Side-chain swaps in a minibinder against Halococcus cytidine deaminase

The surface that the binder covers on Halococcus cytidine deaminase consists of an exposed strand, the helices on either side of it and a few neighboring loops. Hydrophobic side chains lie along its middle, with charged ones toward the edges. The 94-residue minibinder pairs its third strand with the target strand and rests its second helix alongside. All structures here are computed, and every effect on binding is a judgment drawn from a model's rating of the interface, not a measurement.

Target sequence: MDDDELIDHAREATASAHVPYSEYRVGAALETADGTVFLGCNIENANYSNSLHAEEVALAEAVKNGHHDFARLAVASSERDGVLPCGMCRQSLSEFCDDDLRVLCDEEDSKSEYRLGELLPDAISAETLGR

Starting binder sequence: GFDVKKFIEEIKDLKPRETALKIMKVLTQYVFDFNSEEDVEKLEELMEFLVNKFPNSTAGLEVDFYGNTWFDFEVEDEDGRTWAIGVFLRLLNQ

Backbone model:
């Protein structure tokens, strides 16, 4: 599947979001190296610090099912505003994904692409924490 | 509450990816009561329908390390691509 198709699937996933407080829907499509696509959407809690982000929902499901190698992540919002993974989501992704993970962000009439390493070049890791 | 028989009628003709997306959309809207058997039986009925309809699929309830319950669904489409979702279930009186 090409990059635009993966972004379309992230966009489709925004419709599944549970966002009674912000009404800002985010969807994610996380592709593994073997081509499995994990879909996620954000789930808000009244205590926003406990809310689940779309990227984390997809990542948690993938890791729970024994997937450890990821190729691409597409992220979209209902506003199509080029939403990026937040700092906490970038840190979570870095725990399980290589710096070469391609991150595709949906914008109106375009897309942005990053490598995970570009978004969080000094990520906290097992090596950083002294193993 | 969640009407599983009606929901199955809504999804019975959907393709694998569309089924996964519809499950994720609908189940996030409900609070389930696992203190009675009724809601567990509804979710088990949905799981049985899905695995019978999609021979290369899996469906199940899982409890994570923090005690949260997830509805998991993984399904292969006609092109051999696998789609997966996990729905974080909101439970009454956790």
């Amino acid at each position: 599947m090409d990059d635009d198709e993966l972004i379309d699937h992230a966009r489709e996933a925004t419709a599944s979001a549970h966002v009674p407080y912000s009404e800002y829907r985010v969807g994610a499509a996380l592709e593994t190296a073997d081509g499995t696509v994990f879909l996620g959407c954000n789930i808000e809690n009244a205590n926003y610090s406990n809310s689940l982000h779309a990227e984390e929902v997809a990542l948690a499901e993938a890791v729970k099912n024994g997937h450890h190698d990821f190729a691409r992540l597409a992220v979209a919002s209902s506003e199509r505003d080029g939403v990026l993974p937040c700092g906490m989501c970038r840190q979570s992704l870095s725990e399980f994904c290589d710096d070469d993970l391609r991150v595709l962000c949906d914008e109106e009439d375009s897309k942005s692409e990053y490598r995970l390493g570009e978004l969080l070049p000094d990520a906290i890791s097992a090596e950083t924490l002294g193993r | 509450g969640f009407d599983v028989k009606k929901f199955i009628e809504e999804i019975k003709d959907l393709k694998p990816r569309e089924t996964a997306l519809k499950i994720m959309k609908v189940l996030t809207q409900y609070v389930f009561d696992f203190n009675s058997e009724e809601d567990v039986e509804k979710l088990e009925e949905l799981m049985e329908f899905l695995v019978n309809k999609f021979p290369n699929s899996t469906a199940g309830l899982e409890v994570d390390f923090y005690g949260n319950t997830w509805f998991d669904f993984e399904v292969e489409d006609e092109d051999g691509r696998t789609w997966a979702i996990g729905v974080f279930l909101r439970l009454l009186n956790q």

The first design carries Glu62→Asp in the binder's first strand, where the glutamate forms a salt bridge with target Lys64. The swap is predicted to improve binding and is carried forward. Aspartate keeps the bridge with a side chain one carbon shorter, which may hold the charge in place with less flexibility to give up.

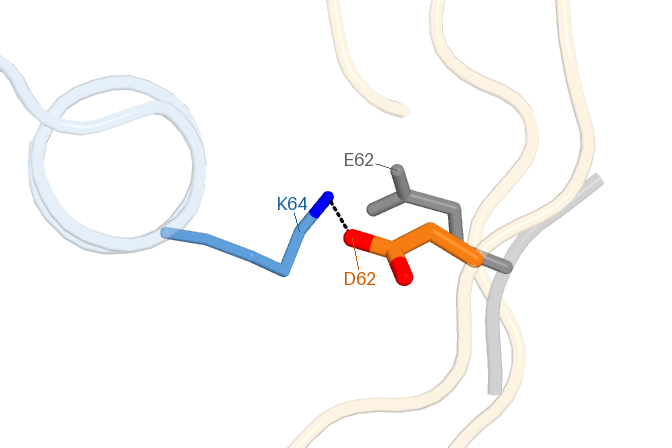
Binder Glu62→Asp beside target Lys64, with the old side chain in gray, the new one in orange and the target in blue. Only one of the repeated predictions is pictured each time, with dashes for its possible hydrogen bonds; the text counts only contacts that most of the models share.

Leu21→Phe alters the binder's second helix, where leucine lies against target Glu12, Ala13 and Leu39 and hydrogen bonds through its backbone to Ser16. This design is predicted to bind far worse than the best design so far. The ring keeps the packing partners and reaches target His9, but position 21 loses its bond to Ser16, and binder Met24 and Trp70 leave target Gly40 and Ala60, respectively. In this sequence, the larger residue may shift how the binder sits.

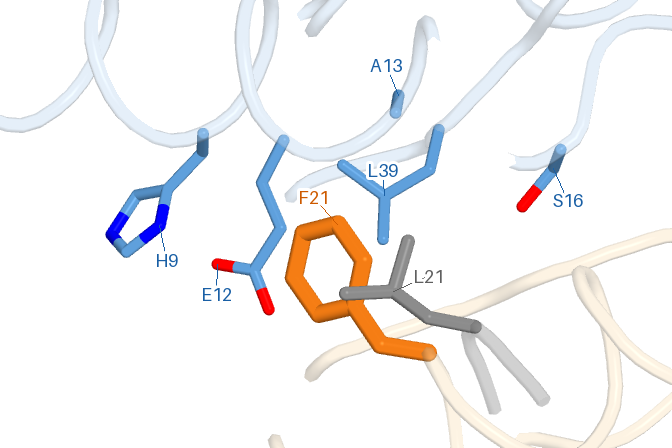
Binder Leu21→Phe with target His9, Glu12, Ala13, Ser16 and Leu39.

Leu21→Gly replaces the same leucine over target Glu12, Ala13 and Leu39. The predicted effect is strongly negative. The backbone bond to Ser16 survives but the side-chain packing disappears, while binder Arg17 gains contacts with target His9 and Leu39. Glycine probably leaves a hydrophobic patch poorly covered and may also loosen the helix.

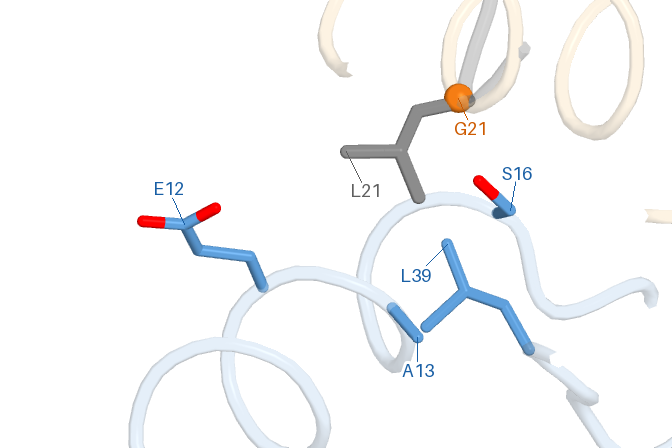
Binder Leu21→Gly with target Glu12, Ala13, Ser16 and Leu39.

The next design combines Leu21→Phe + Leu61→Ile + Trp83→Tyr. Binder Leu21 covers the patch around target Ala13, Leu61 in the first strand has no stable target contact, and Trp83 in the third strand rests on target Met1, His9, Val37 and Leu39. The combination is predicted to impair binding greatly. Phe21 again reaches His9, and Ile61 stays off the target. Tyr83 hydrogen bonds to His9 but loses Leu39, and binder Arg81 gives up its links to target Glu31 and Gly35. A smaller, more polar ring at 83 may contribute, although its effect is not isolated.

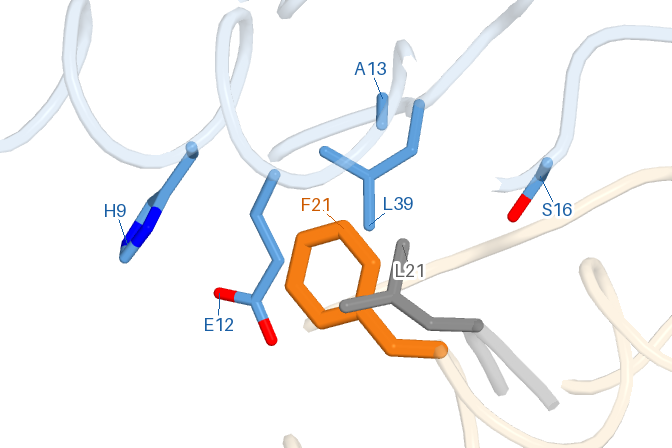
The binder's Leu21→Phe swap from this combination, with target His9, Glu12, Ala13, Ser16 and Leu39.

Leu21→Ile + Asp64→Asn + Asp72→Phe changes the same helix leucine and two binder aspartates. Asp64 in the first strand only grazes target Lys64, whereas Asp72 in the second forms a salt bridge with it and lies against the like-charged target Glu61. The design is computed to be highly unfavorable. The binder cannot be placed reliably, so new contacts are unknown. Removing negative charge near Lys64 and putting a β-branched residue in the helix are both plausible causes.

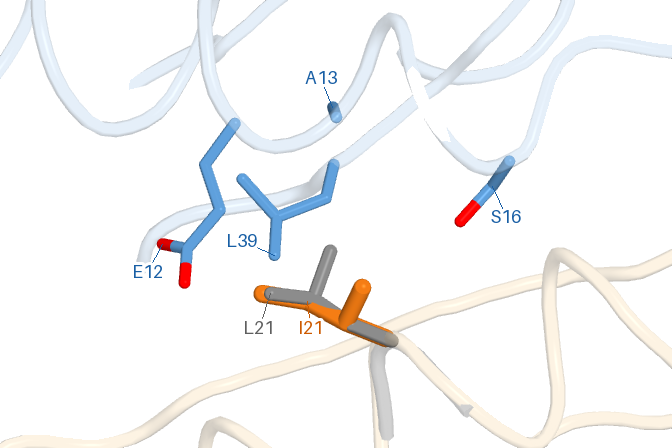
Binder Leu21→Ile, overlaid on the earlier design's pose, with target Glu12, Ala13, Ser16 and Leu39.

In Lys25→Leu + Arg81→His + Gly86→Asn, the binder's helix lysine originally touches target Ser16. On the third strand, Arg81 meets target Met1, pairs with Glu31 and hydrogen bonds to the Gly35 backbone, while Gly86 brushes target Val57 and Glu61. These swaps are predicted to diminish binding sharply. No dependable arrangement of the complex emerges. Histidine, shorter and mostly neutral, is unlikely to replace the arginine's salt bridge, and asparagine may crowd the target, but neither can be singled out.

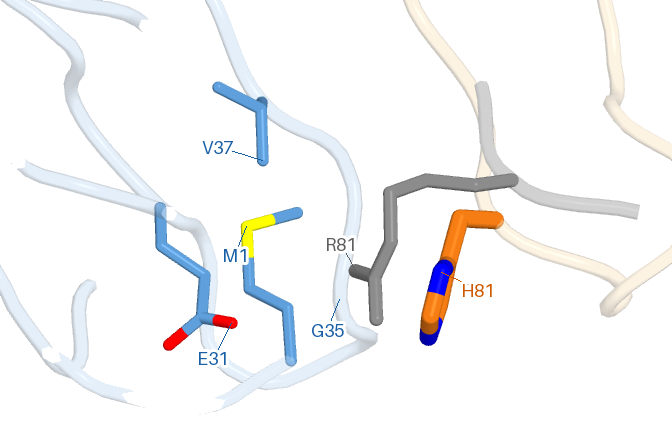
Binder Arg81→His with target Met1, Glu31, Gly35 and Val37.

Phe54→Tyr falls in a binder loop, at a position with no lasting target contact. Predicted binding is essentially unchanged, and the swap is not kept. Tyrosine also stays clear of the target, so its hydroxyl presumably has nothing to offer the interface.

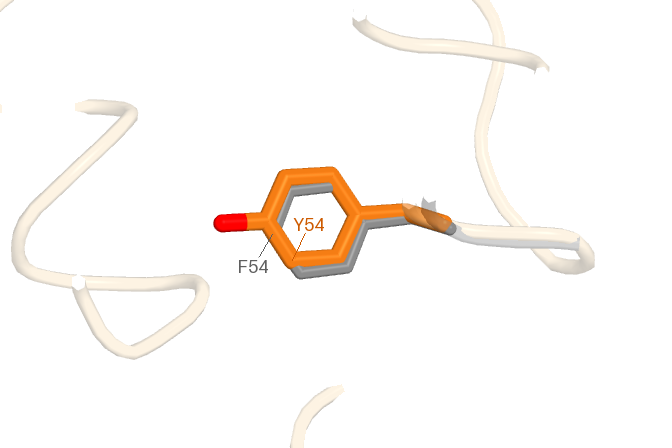
Binder Phe54→Tyr, with no target residue near enough to be drawn.

Lys25→Ser shortens the binder helix residue that leans on target Ser16. The computed effect is about neutral, and lysine stays. Serine still touches Ser16, which suggests that this contact needs neither a long side chain nor a positive charge.

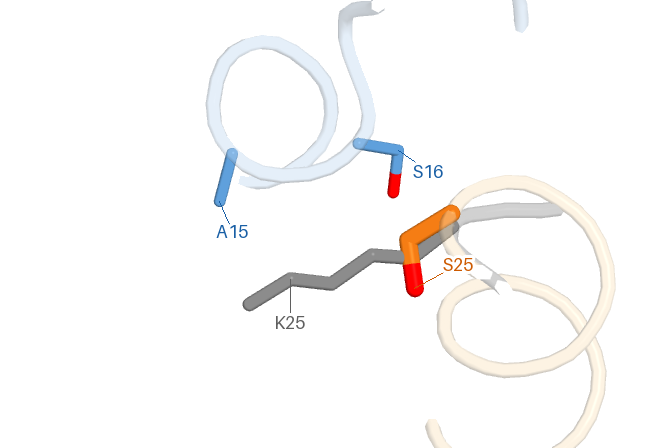
Binder Lys25→Ser with target Ala15 and Ser16.

Asp62→Leu replaces the binder aspartate that pairs with target Lys64 from the first strand. The design is predicted to bind much worse. Its position on the target is too uncertain to read contacts from. Leucine resembles aspartate in shape but cannot form a salt bridge, as both acidic residues tried here do, so loss of charge is the likely cause.

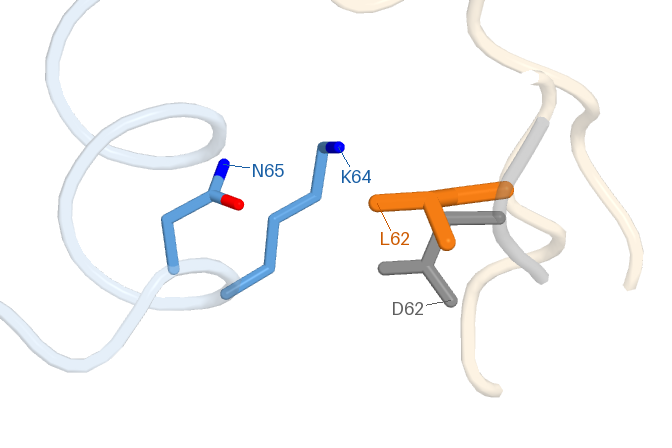
Binder Asp62→Leu with target Lys64 and Asn65.

Asp72→Leu + Ala84→Val + Phe88→Tyr spans the binder's second and third strands. Asp72 contacts target Glu61 and Lys64, Ala84 pairs its backbone with target Val37 and Leu39 while touching Phe38, and Phe88 rests on target Leu52. The predicted effect is negative and large. The model finds no trustworthy binding position. The lost charge or added bulk at the strand pairing could be responsible, and a cost from tyrosine cannot be excluded.

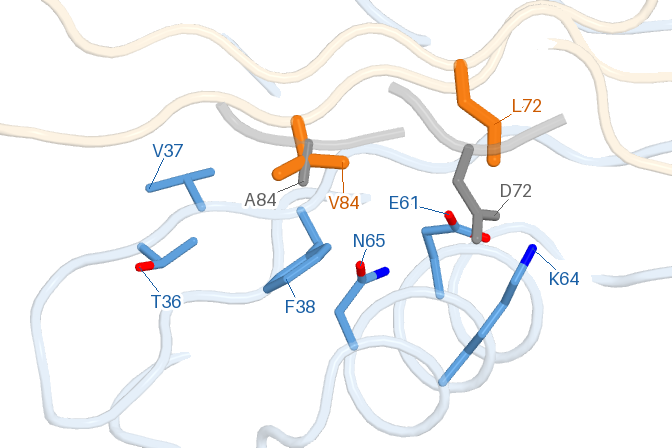
Binder Ala84→Val + Asp72→Leu with target Thr36, Val37, Phe38, Glu61, Lys64 and Asn65.

Gly86→Arg puts a long, charged side chain on the binder's third strand, where glycine makes only glancing contact with target Val57 and Glu61. The swap is predicted to impair binding severely. The complex is not modelled with confidence. Although arginine could in principle pair with Glu61, there is probably too little room for it.

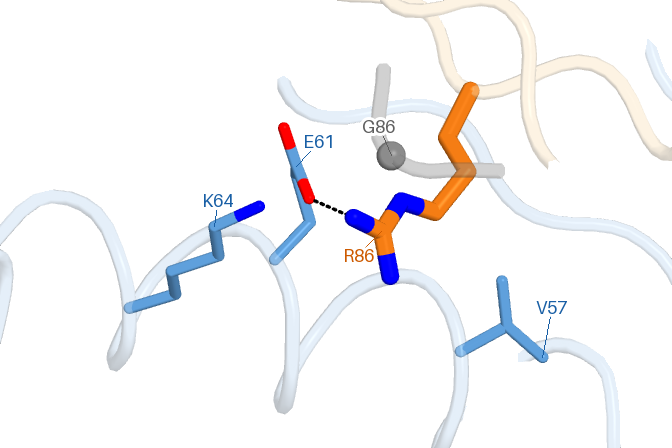
Binder Gly86→Arg with target Val57, Glu61 and Lys64.

Another design carries Thr28→Leu + Trp83→Asn + Arg90→Tyr. Binder Thr28 in the second helix skims target Ser16, His18 and Ile43, Trp83 covers target Met1, His9, Val37 and Leu39, and loop residue Arg90 just reaches His18. The set is computed to be very unfavorable. Leu28 settles against Ile43 and Tyr90 grazes it, but Asn83 keeps only faint contact with His9, Val37 and Leu39. Binder Met24, Trp70 and Phe88 also lose target Leu39, Ala60 and Leu52, respectively. Reduced hydrophobic cover at 83 is a reasonable explanation, though the other swaps may share in the effect.

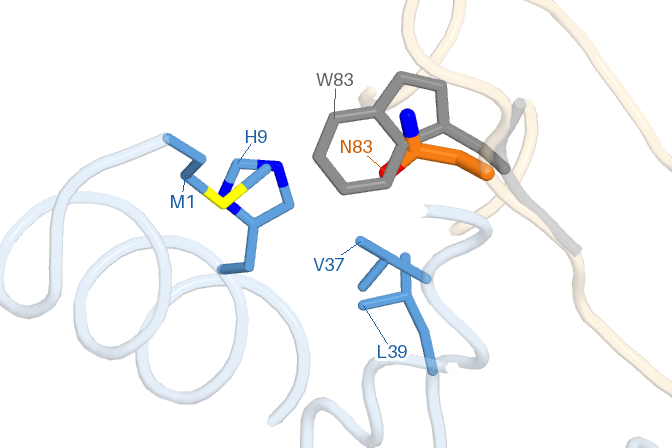
Binder Trp83→Asn with target Met1, His9, Val37 and Leu39.

Ala84→Leu enlarges the binder residue that touches target Phe38 and shares backbone hydrogen bonds with Val37 and Leu39. It is predicted to diminish binding greatly. No reliable placement results. A larger side chain probably holds the paired strands apart, a reading that also fits the earlier design containing Val84.

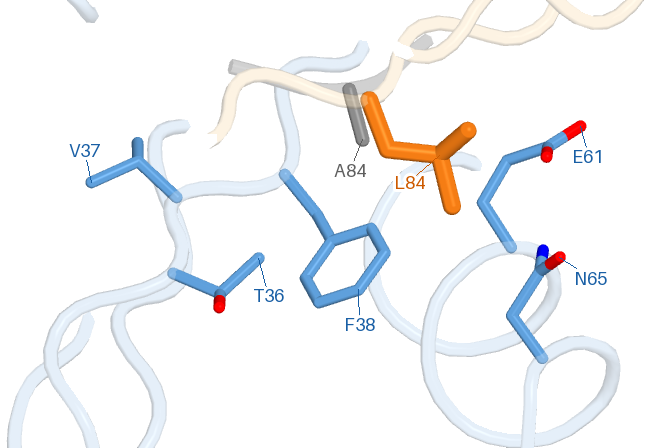
Binder Ala84→Leu with target Thr36, Val37, Phe38, Glu61 and Asn65.

Phe7→Leu + Leu21→Phe + Tyr30→Met changes the binder leucine on target Glu12, Ala13 and Leu39, along with Phe7 in the first helix and Tyr30 in a loop, neither of which steadily touches the target. The combination is predicted to boost binding, and all three swaps enter the best design so far. Phe21 adds target His9, and binder Met24 gains Ala13, Lys25 a backbone bond to Ser16, and Thr28 a contact with Ile43. Leu7 and Met30 remain off the interface. Phe21 has the same partners as when it is introduced alone, so its contacts do not explain the reversal. One or both of the other swaps may help the binder's fold accommodate the ring.

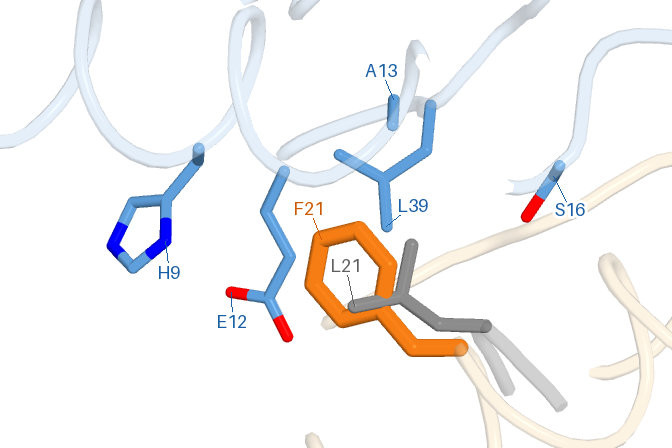
Binder Leu21→Phe in this design, with target His9, Glu12, Ala13, Ser16 and Leu39.

Phe88→Pro sits late in the binder's third strand, where phenylalanine contacts target Leu52. The swap is computed to be favorable and is retained. Proline keeps Leu52 and also meets target Ile43. Its compact ring may fit these hydrophobic loop residues more closely while stiffening the binder backbone.

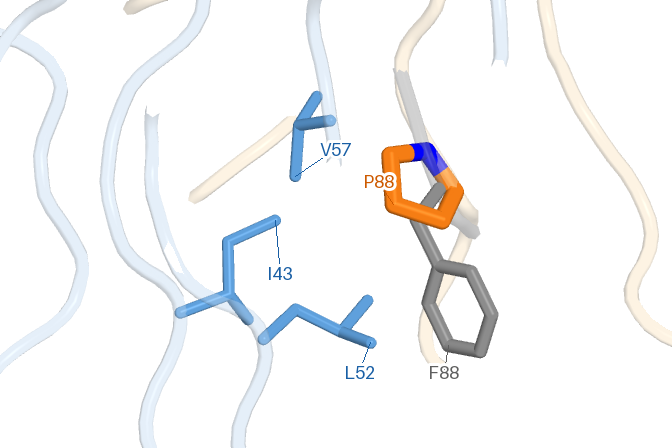
Binder Phe88→Pro with target Ile43, Leu52 and Val57.

Trp83→His changes the binder ring that lies across target Met1, His9, Val37 and Leu39. This design is predicted to bind far worse than the best design so far. Its bound geometry is uncertain, so no new contacts can be assigned. Histidine is aromatic but probably too polar for this largely hydrophobic patch.

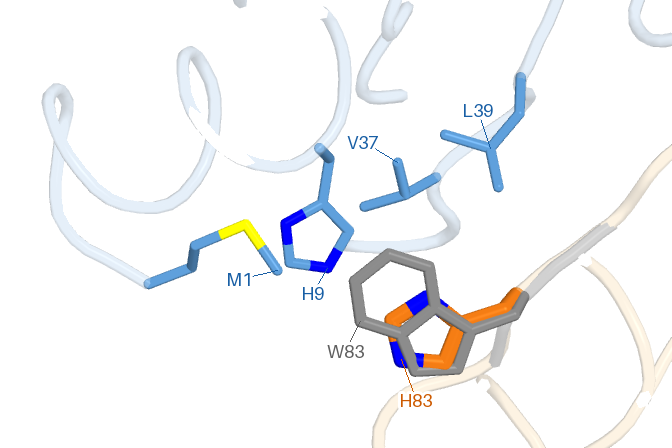
Binder Trp83→His with target Met1, His9, Val37 and Leu39.

Trp83→Leu exchanges the same tryptophan, with the same target partners, for an aliphatic residue. Binding is predicted to stay about level, and tryptophan is kept. Leucine holds target His9 and Val37 but not Met1 or Leu39, and binder Met24 loses target Cys41. Binder Arg81 gains a salt bridge with target Glu5, which also comes near the like charge of binder Asp79. Set beside the tyrosine, asparagine and histidine designs, this suggests that hydrophobic character matters more at 83 than an aromatic ring.

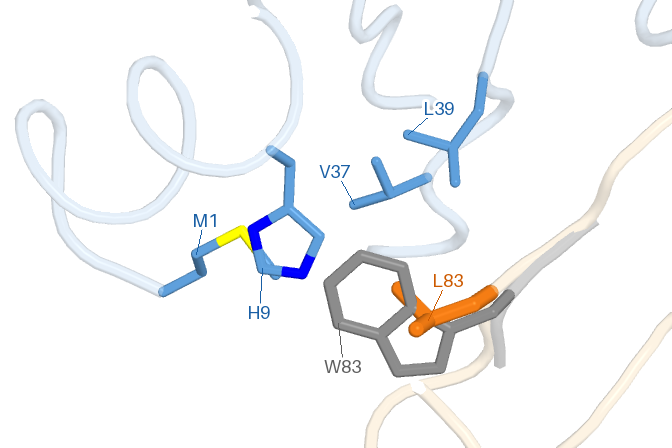
Binder Trp83→Leu with target Met1, His9, Val37 and Leu39.

The best design overall carries Phe7→Leu + Leu21→Phe + Tyr30→Met + Glu62→Asp + Phe88→Pro. It is predicted to bind far better than the starting design, and its interface is modelled with confidence.

Final binder sequence: GFDVKKLIEEIKDLKPRETAFKIMKVLTQMVFDFNSEEDVEKLEELMEFLVNKFPNSTAGLDVDFYGNTWFDFEVEDEDGRTWAIGVPLRLLNQ

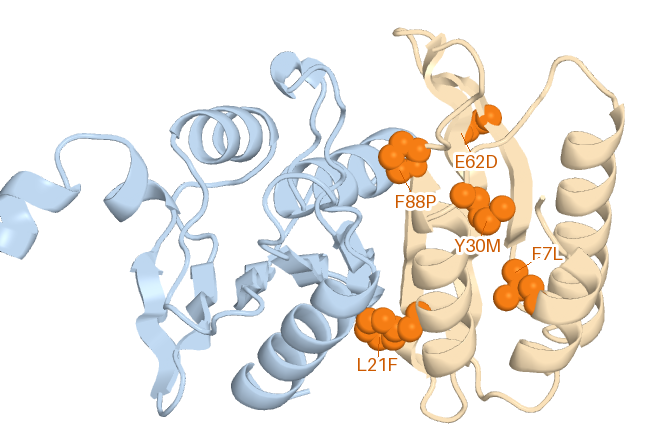
The whole final complex, with the target in pale blue, the binder in pale orange and the side chains that differ from the start as orange spheres.

Against this target, the predictions favor a binder strand that pairs with target Val37 and Leu39 through the backbone of binder positions 82 and 84. Along that strand they favor a sizable hydrophobic residue at 83, either tryptophan or leucine, a small alanine at 84, glycine at 86 and proline at 88 against target Ile43 and Leu52. On the binder helix, Met24 and a hydrophobic residue at 21 cover target Ala13 and Leu39, with phenylalanine at 21 preferred only in the designs that also carry Leu7 and Met30. At the edges, the favored design sets Asp62 and Asp72 against target Lys64 and Arg81 against target Glu31, although of these only position 62 is tested alone. Binder positions 25 and 54 tolerate the single swaps tried. The predictions argue against glycine at 21, polar residues at 83, bulk at 84 or 86, and removing the negative charge that faces target Lys64.